Substitutions in a nanobody against a polymerase nucleotidyl transferase domain

The target is a polymerase nucleotidyl transferase domain-containing protein from unclassified Nitrospirota: MQTILYYKKNSLKYLSKIEKYAIKQFVKLIKTALGENLIDIEIFGSKVRGDFTQESDIDILIIVKDRTLDVMDKVGDIASELIFKYNLPLSPVVFSEYEYKINTDMLSPFTLNVKAEGVKL

The starting binder is a nanobody of 126 residues: EVQLLESGGGLVQAGDSLRLSCAASGRTSSIYAMGWFRQAPGKEREFVAAIRLRRGSTYYADSVKGRFTISRDNAKNTVYLQMNSLKPEDTAIYYCAALSNLFVNAYISPNKYAYWGQGTQVTVSS

Computed backbone of the complex, before any changes:
Amino acid sequence: MQTILYYKKNSLKYLSKIEKYAIKQFVKLIKTALGENLIDIEIFGSKVRGDFTQESDIDILIIVKDRTLDVMDKVGDIASELIFKYNLPLSPVVFSEYEYKINTDMLSPFTLNVKAEGVKL
Amino acid sequence: EVQLLESGGGLVQAGDSLRLSCAASGRTSSIYAMGWFRQAPGKEREFVAAIRLRRGSTYYADSVKGRFTISRDNAKNTVYLQMNSLKPEDTAIYYCAALSNLFVNAYISPNKYAYWGQGTQVTVSS
Repeated sequence: MQTILYYKKNSLKYLSKIEKYAIKQFVKLIKTALGENLIDIEIFGSKVRGDFTQESDIDILIIVKDRTLDVMDKVGDIASELIFKYNLPLSPVVFSEYEYKINTDMLSPFTLNVKAEGVKL
Repeated sequence: EVQLLESGGGLVQAGDSLRLSCAASGRTSSIYAMGWFRQAPGKEREFVAAIRLRRGSTYYADSVKGRFTISRDNAKNTVYLQMNSLKPEDTAIYYCAALSNLFVNAYISPNKYAYWGQGTQVTVSS
């Protein structure tokens, strides 16, 4: 019966305590750096599905209003800092809202997979 | 579309140096980072080095650290791999690859690179 209460957030169950903490810090820094430009941030991939290996990345989707080179620099700098600090394989990918819509409309395997498995952070 | 053209490979003796070049053309503004991978006969393609084009940050495989140096010339859209103190185990086809703006900090994962050159052979004799 305890499994019932455990339930509805179990899509994050494959993340260790350290991984959850590092991801929480990443999300906080991304929200601060991108402000109102940030539309969405989600975790996806093997760490959500449960088919991860020791070598698997922690895949994070970031959707922004405007994907400038400055945005890419900020995301890259924050990711590099946390990858080094926690020795974790964070792998963010950034789309503009427009790019994500285009890929979804074209039935890109990537965006279809994210829509099926992505978990909002 | 981005095209990558490698040059500078060849046959050298152990202890020699060699410099590889990779020129990018096309929609180069979409490139976040560029890197080098290598593949020896019968082995999987492995990461060698990468550089973030705007920041200049560099990343190296442990096996080449201290011997190889990656650098960039953004005006020419070109990256270089300076390979010093070459060893027979460095023998491989060396591939240039470009990481698009959509995949930040995935330097070591070949499946994240969108564009690849055709490769240039480096052979180090003993």

Numbering runs sequentially along each chain and follows no antibody scheme. Every structure and binding outcome here is computed, and none is measured.

The site has two main parts. A target helix presents the acidic D73 and D77 alongside M72, V75 and G76, and a nearby strand presents P92, V93 and V94. In the starting model, the binder's CDR2 arginines R52, R54 and R55 form salt bridges with the acidic patch, while its Y32 in CDR1 rests on M72. From CDR3, L102 and V104 make backbone hydrogen bonds with the target strand, and F103 lies against V93. Each mutant is built on, and compared with, the best design so far, called the current lead.

The first mutant is S29F/N101P, and predicted affinity rises sharply. Before and after, binder position 29 only grazes target L69, and position 101 only grazes R67 and M72. Elsewhere, the binder's V104 gains packing against G76. Proline may stiffen CDR3 in a useful shape, but the contacts do not explain so large a gain, and neither substitution can be credited alone. This mutant becomes the current lead.

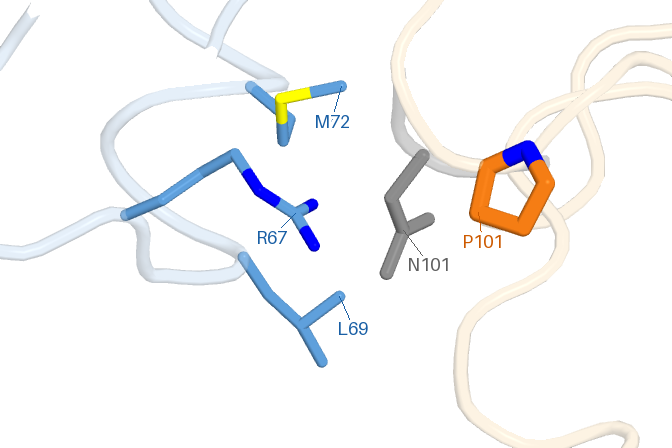
N101P is shown with the old side chain in gray, the new one in orange, and target R67, L69 and M72 in blue. Only one of the repeated predictions is pictured each time, with dashes for its possible hydrogen bonds; some don't hold up in repeat predictions, and the text doesn't count them.

With V104T, predicted affinity falls. Valine touches target M72, G76 and P92 and hydrogen-bonds to the P92 backbone. Threonine touches M72 and V75 but loses that bond, and the binder's R52 loses its salt bridge to D73, although Y32 and L102 gain some packing. The two side chains are similar in shape, so a hydroxyl probably suits this nonpolar spot less well than a methyl.

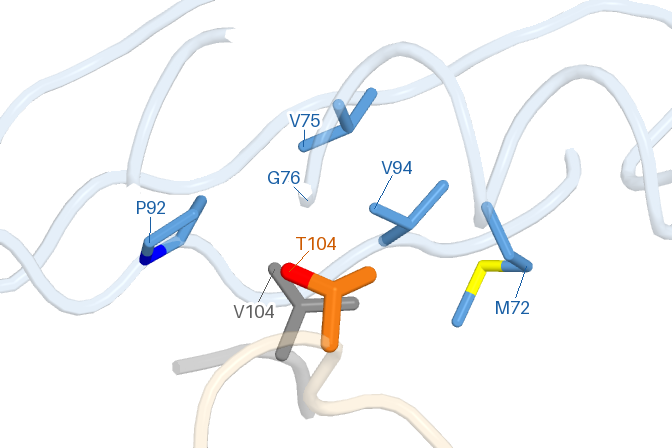
V104T is shown with target M72, V75, G76, P92 and V94.

R52N makes predicted affinity fall steeply. The arginine pairs with both D73 and D77 on the target and lies over G76, whereas the mutant cannot be placed on the target with confidence. Asparagine is shorter and neutral, and likely lacks both the reach and the charge to join the two carboxylates.

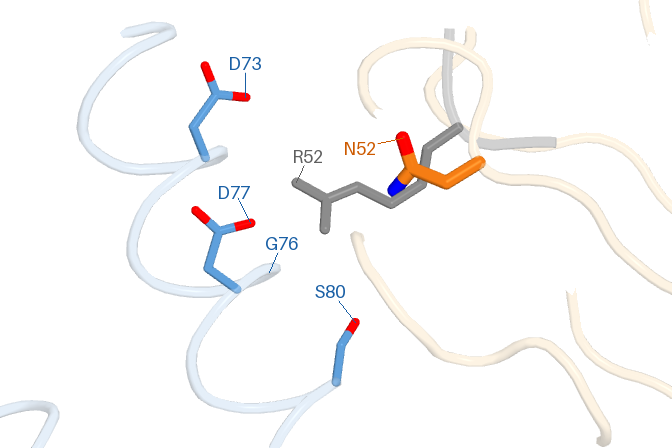
R52N is shown with target D73, G76, D77 and S80.

Next comes R54K, for which predicted affinity falls a long way. The arginine leans on target L69 and D73 and forms a salt bridge with the latter. With lysine, no reliable binding mode emerges. Since the positive charge is retained, the result suggests that arginine's flat guanidinium group, with its several hydrogen bond donors, matters too.

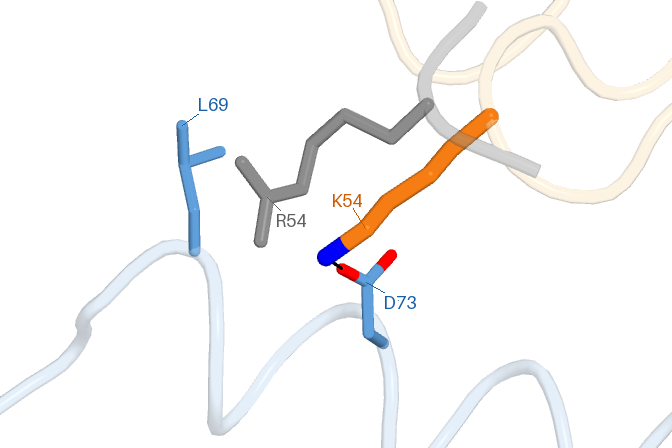
R54K is shown beside target L69 and D73.

Predicted affinity falls with V104I. Isoleucine contacts target M72, V75 and P92, but valine's G76 contact and backbone bond to P92 are absent. The neighboring binder residue N105 also loses its hold on G76 and S80, while P101 gains a backbone hydrogen bond to R67. The extra carbon may be enough to disturb how the loop sits.

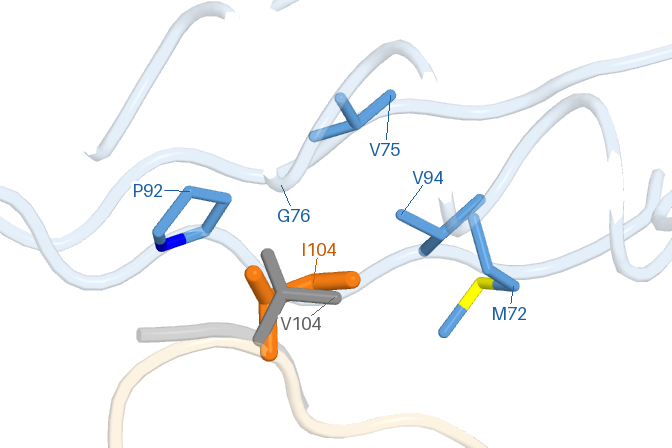
V104I is shown among target M72, V75, G76, P92 and V94.

The substitution S100D raises predicted affinity. Neither serine nor aspartate makes a lasting contact with the target, and the only new interaction is between the binder's Y32 and target G76. An indirect effect on loop shape is possible, but the contacts leave the cause open. S100D joins S29F/N101P in the current lead.

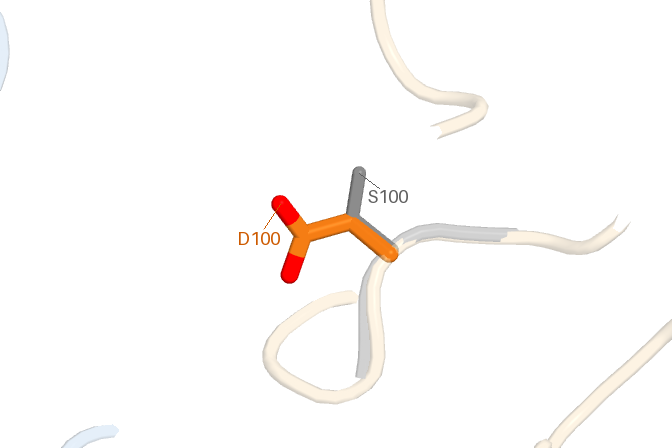
S100D is shown with no target residue close enough to draw.

For Y32F/I108S, predicted affinity rises. Phenylalanine covers target M72 and G76 just as tyrosine does, so those contacts do not need the hydroxyl. Binder position 108 has no consistent target contact with either side chain. The contacts thus offer no explanation, and the gain belongs to the pair. Both substitutions are carried into the current lead.

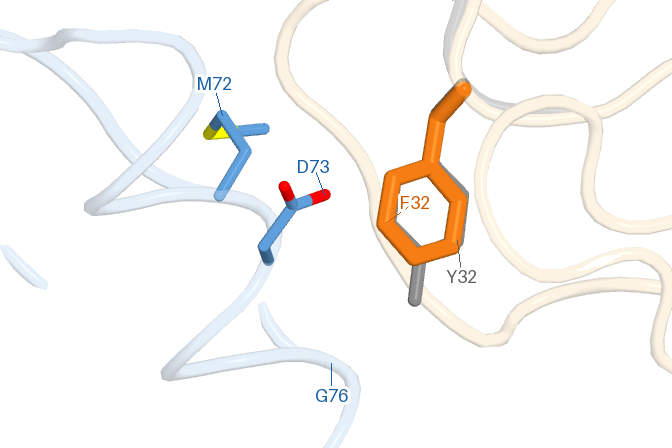
Y32F is shown with target M72, D73 and G76.

P110A leaves predicted affinity essentially unchanged. Neither proline nor alanine at this binder position engages the target steadily, and the loop appears to tolerate losing the proline ring. The current lead keeps P110.

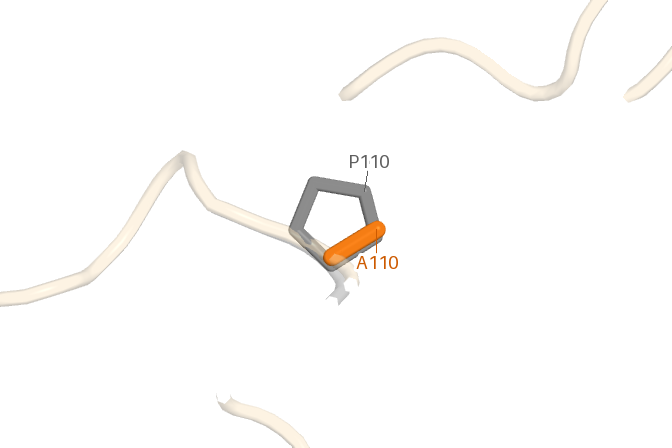
P110A is shown with no target residue near enough to appear.

When R55K/V104D is tried, predicted affinity falls sharply. In the current lead, R55 rests on target D73 and pairs with D77, while V104 nestles among M72, V75, G76 and P92. The mutant yields no trustworthy model of the complex. Burying a carboxylate in that nonpolar pocket is probably costly, though the lysine may contribute as well.

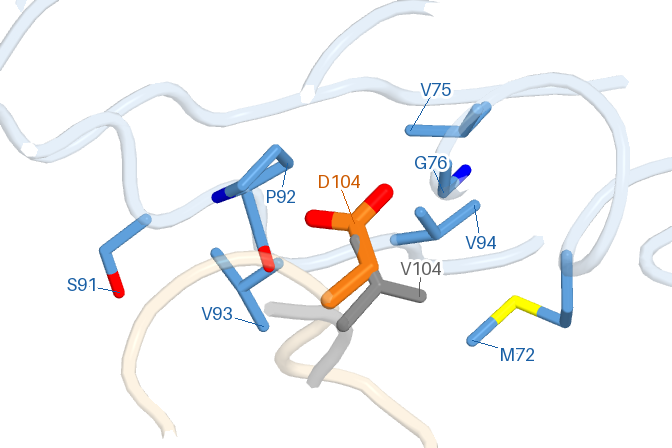
V104D is laid onto the earlier design's pose, with target residues including M72, V75, G76 and P92.

R52T/R55H brings a large fall in predicted affinity. Between them, the two arginines supply salt bridges to target D73 and D77 and a hydrogen bond to the D73 backbone. Without them, the binder's placement is uncertain. Threonine is short and neutral and histidine is mostly uncharged at neutral pH, so the acidic patch plausibly loses much of its countercharge.

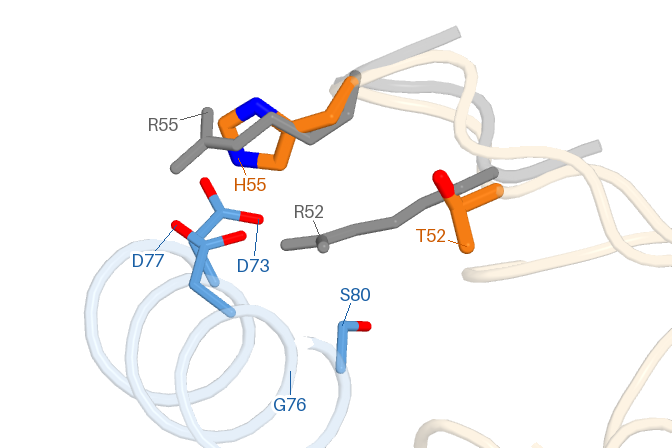
R52T/R55H is shown with target D73, G76, D77 and S80.

Predicted affinity holds about level with F103Y/S109N. Tyrosine keeps phenylalanine's contact with target V93 but not with F110. Asparagine preserves serine's hydrogen bond to target D57 and adds packing against it. The substitutions may each be neutral or may offset one another, and neither is carried forward.

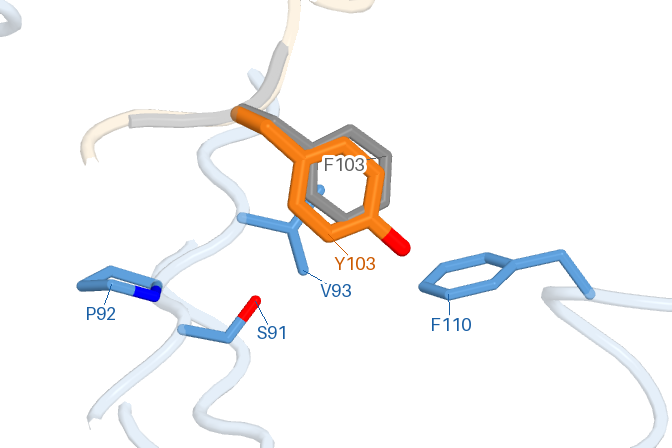
F103Y is shown with target S91, P92, V93 and F110.

In the mutant L102G/V104I, predicted affinity falls. Glycine retains the backbone bond to target V94 but gives up leucine's packing against R67 and F95. Isoleucine this time reproduces valine's contacts, including the backbone bond. Elsewhere in the binder, N105 comes away from G76 and R52 loses its bond to the D73 backbone, while R55 gains a salt bridge to D73. The lost leucine packing could matter, but V104I was already unfavorable alone.

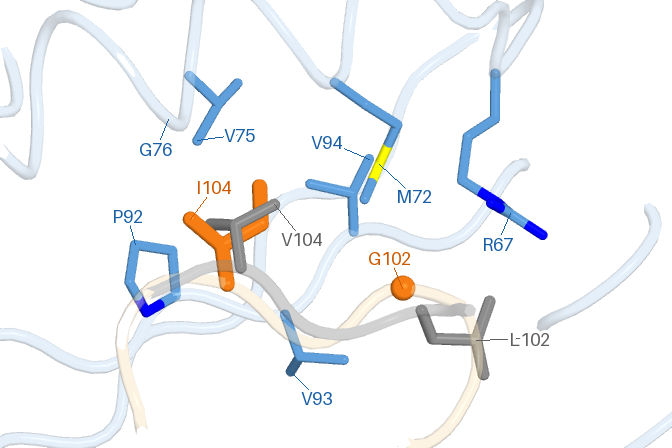
L102G/V104I is shown with target residues including R67, M72, P92 and V94.

With R55Y/N105F, predicted affinity falls heavily. The substitutions remove the arginine that pairs with target D77 and the asparagine that hydrogen-bonds to S80 while fitting against G76, A79 and I83. No dependable bound arrangement is found. Lost charge, a lost hydrogen bond or crowding by the rings could each be responsible.

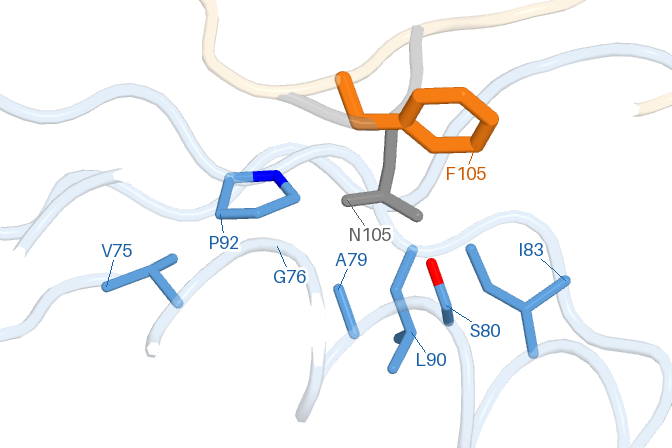
N105F is shown with target residues including G76, A79, S80 and I83.

The binder substitutions Y59D/F103L send predicted affinity far down. Y59 only brushes target S80, whereas F103 sits against V93 and F110, and the mutant's position on the target is unresolved. Leucine may cover that surface less well than a ring, or the new negative charge may be unwelcome near the acidic helix. The pair does not separate these possibilities.

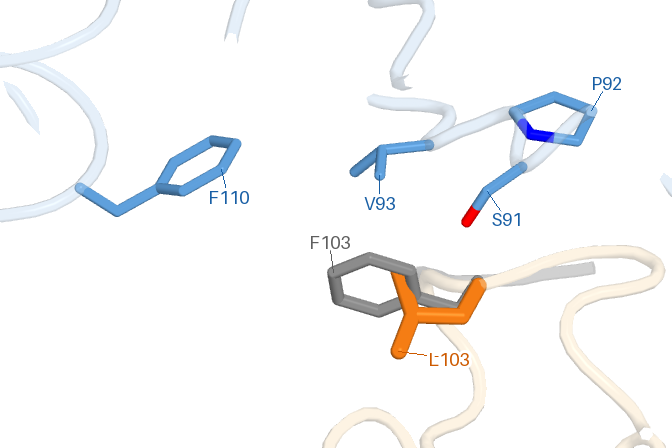
F103L is shown with target S91, P92, V93 and F110.

Predicted affinity falls steeply with V104F. Phenylalanine keeps all of valine's contacts and reaches target V94 as well, and the binder's R55 and N105 pick up new interactions. However, its F32 loses contact with G76, and N105 with G76 and A79. The bulky ring may wedge these neighbors away from the helix. Added contacts do not necessarily mean a better fit.

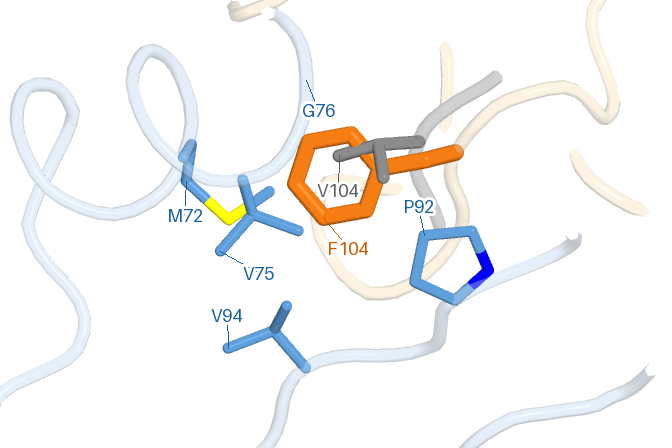
V104F is shown among target M72, V75, G76, P92 and V94.

F32Y/V104I produces a large fall in predicted affinity. Isoleucine matches valine's contacts, but the restored tyrosine touches only target M72 and misses G76. The binder's N105 loses its packing against G76 and A79 and its hydrogen bond to S80. The two effects cannot be separated here, although N105 loses G76 in every mutant with a larger residue at 104, which suggests crowding.

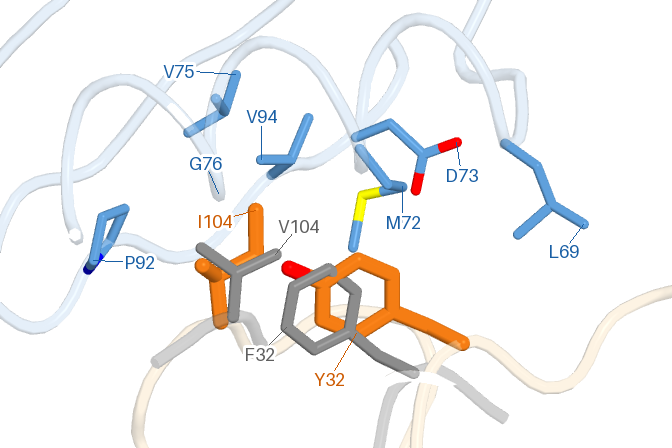
F32Y/V104I is shown with target residues including M72, V75, G76 and P92.

The best design overall carries S29F/Y32F/S100D/N101P/I108S. Its predicted affinity is far above that of the starting nanobody, and its interface is modelled with confidence.

Its sequence is: EVQLLESGGGLVQAGDSLRLSCAASGRTFSIFAMGWFRQAPGKEREFVAAIRLRRGSTYYADSVKGRFTISRDNAKNTVYLQMNSLKPEDTAIYYCAALDPLFVNAYSSPNKYAYWGQGTQVTVSS

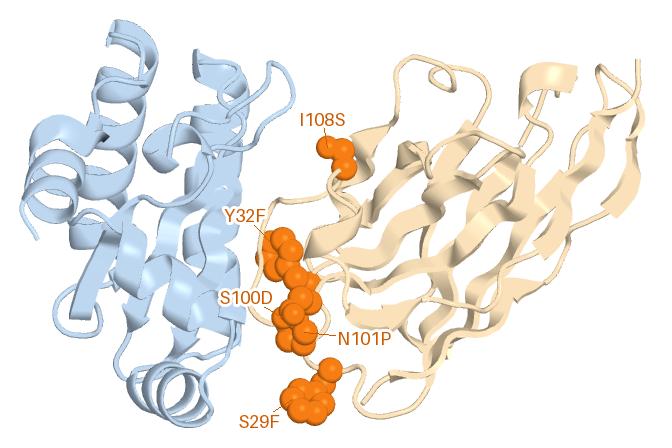
The whole final complex is shown with the target in pale blue, the binder in pale orange, and the side chains that differ from the start as orange spheres.

Against this target, the predictions favor a binder that meets the acidic helix with arginines and the strand with a closely fitted CDR3. Binder positions 52, 54 and 55 serve target D73 and D77. Single substitutions support arginine at 52 and at 54, where even lysine falls well short, while the evidence at 55 comes only from pairs. At binder position 104, valine is preferred to every polar or larger residue tried, and its backbone joins that of L102 in bonding to the target strand.

With less certainty, the predictions favor leucine at binder position 102, aromatic rings at 32 and 103, and a compact hydrogen-bonding residue such as asparagine at 105. The binder's S109 and K112 add polar contacts around target D57 and D59, though K112 is never varied. The changes to avoid are those that remove the CDR2 arginines or add bulk or polarity at 104. The predicted gains come from substitutions around this core, in CDR1 and at CDR3 positions with little direct contact, that leave its residues in place.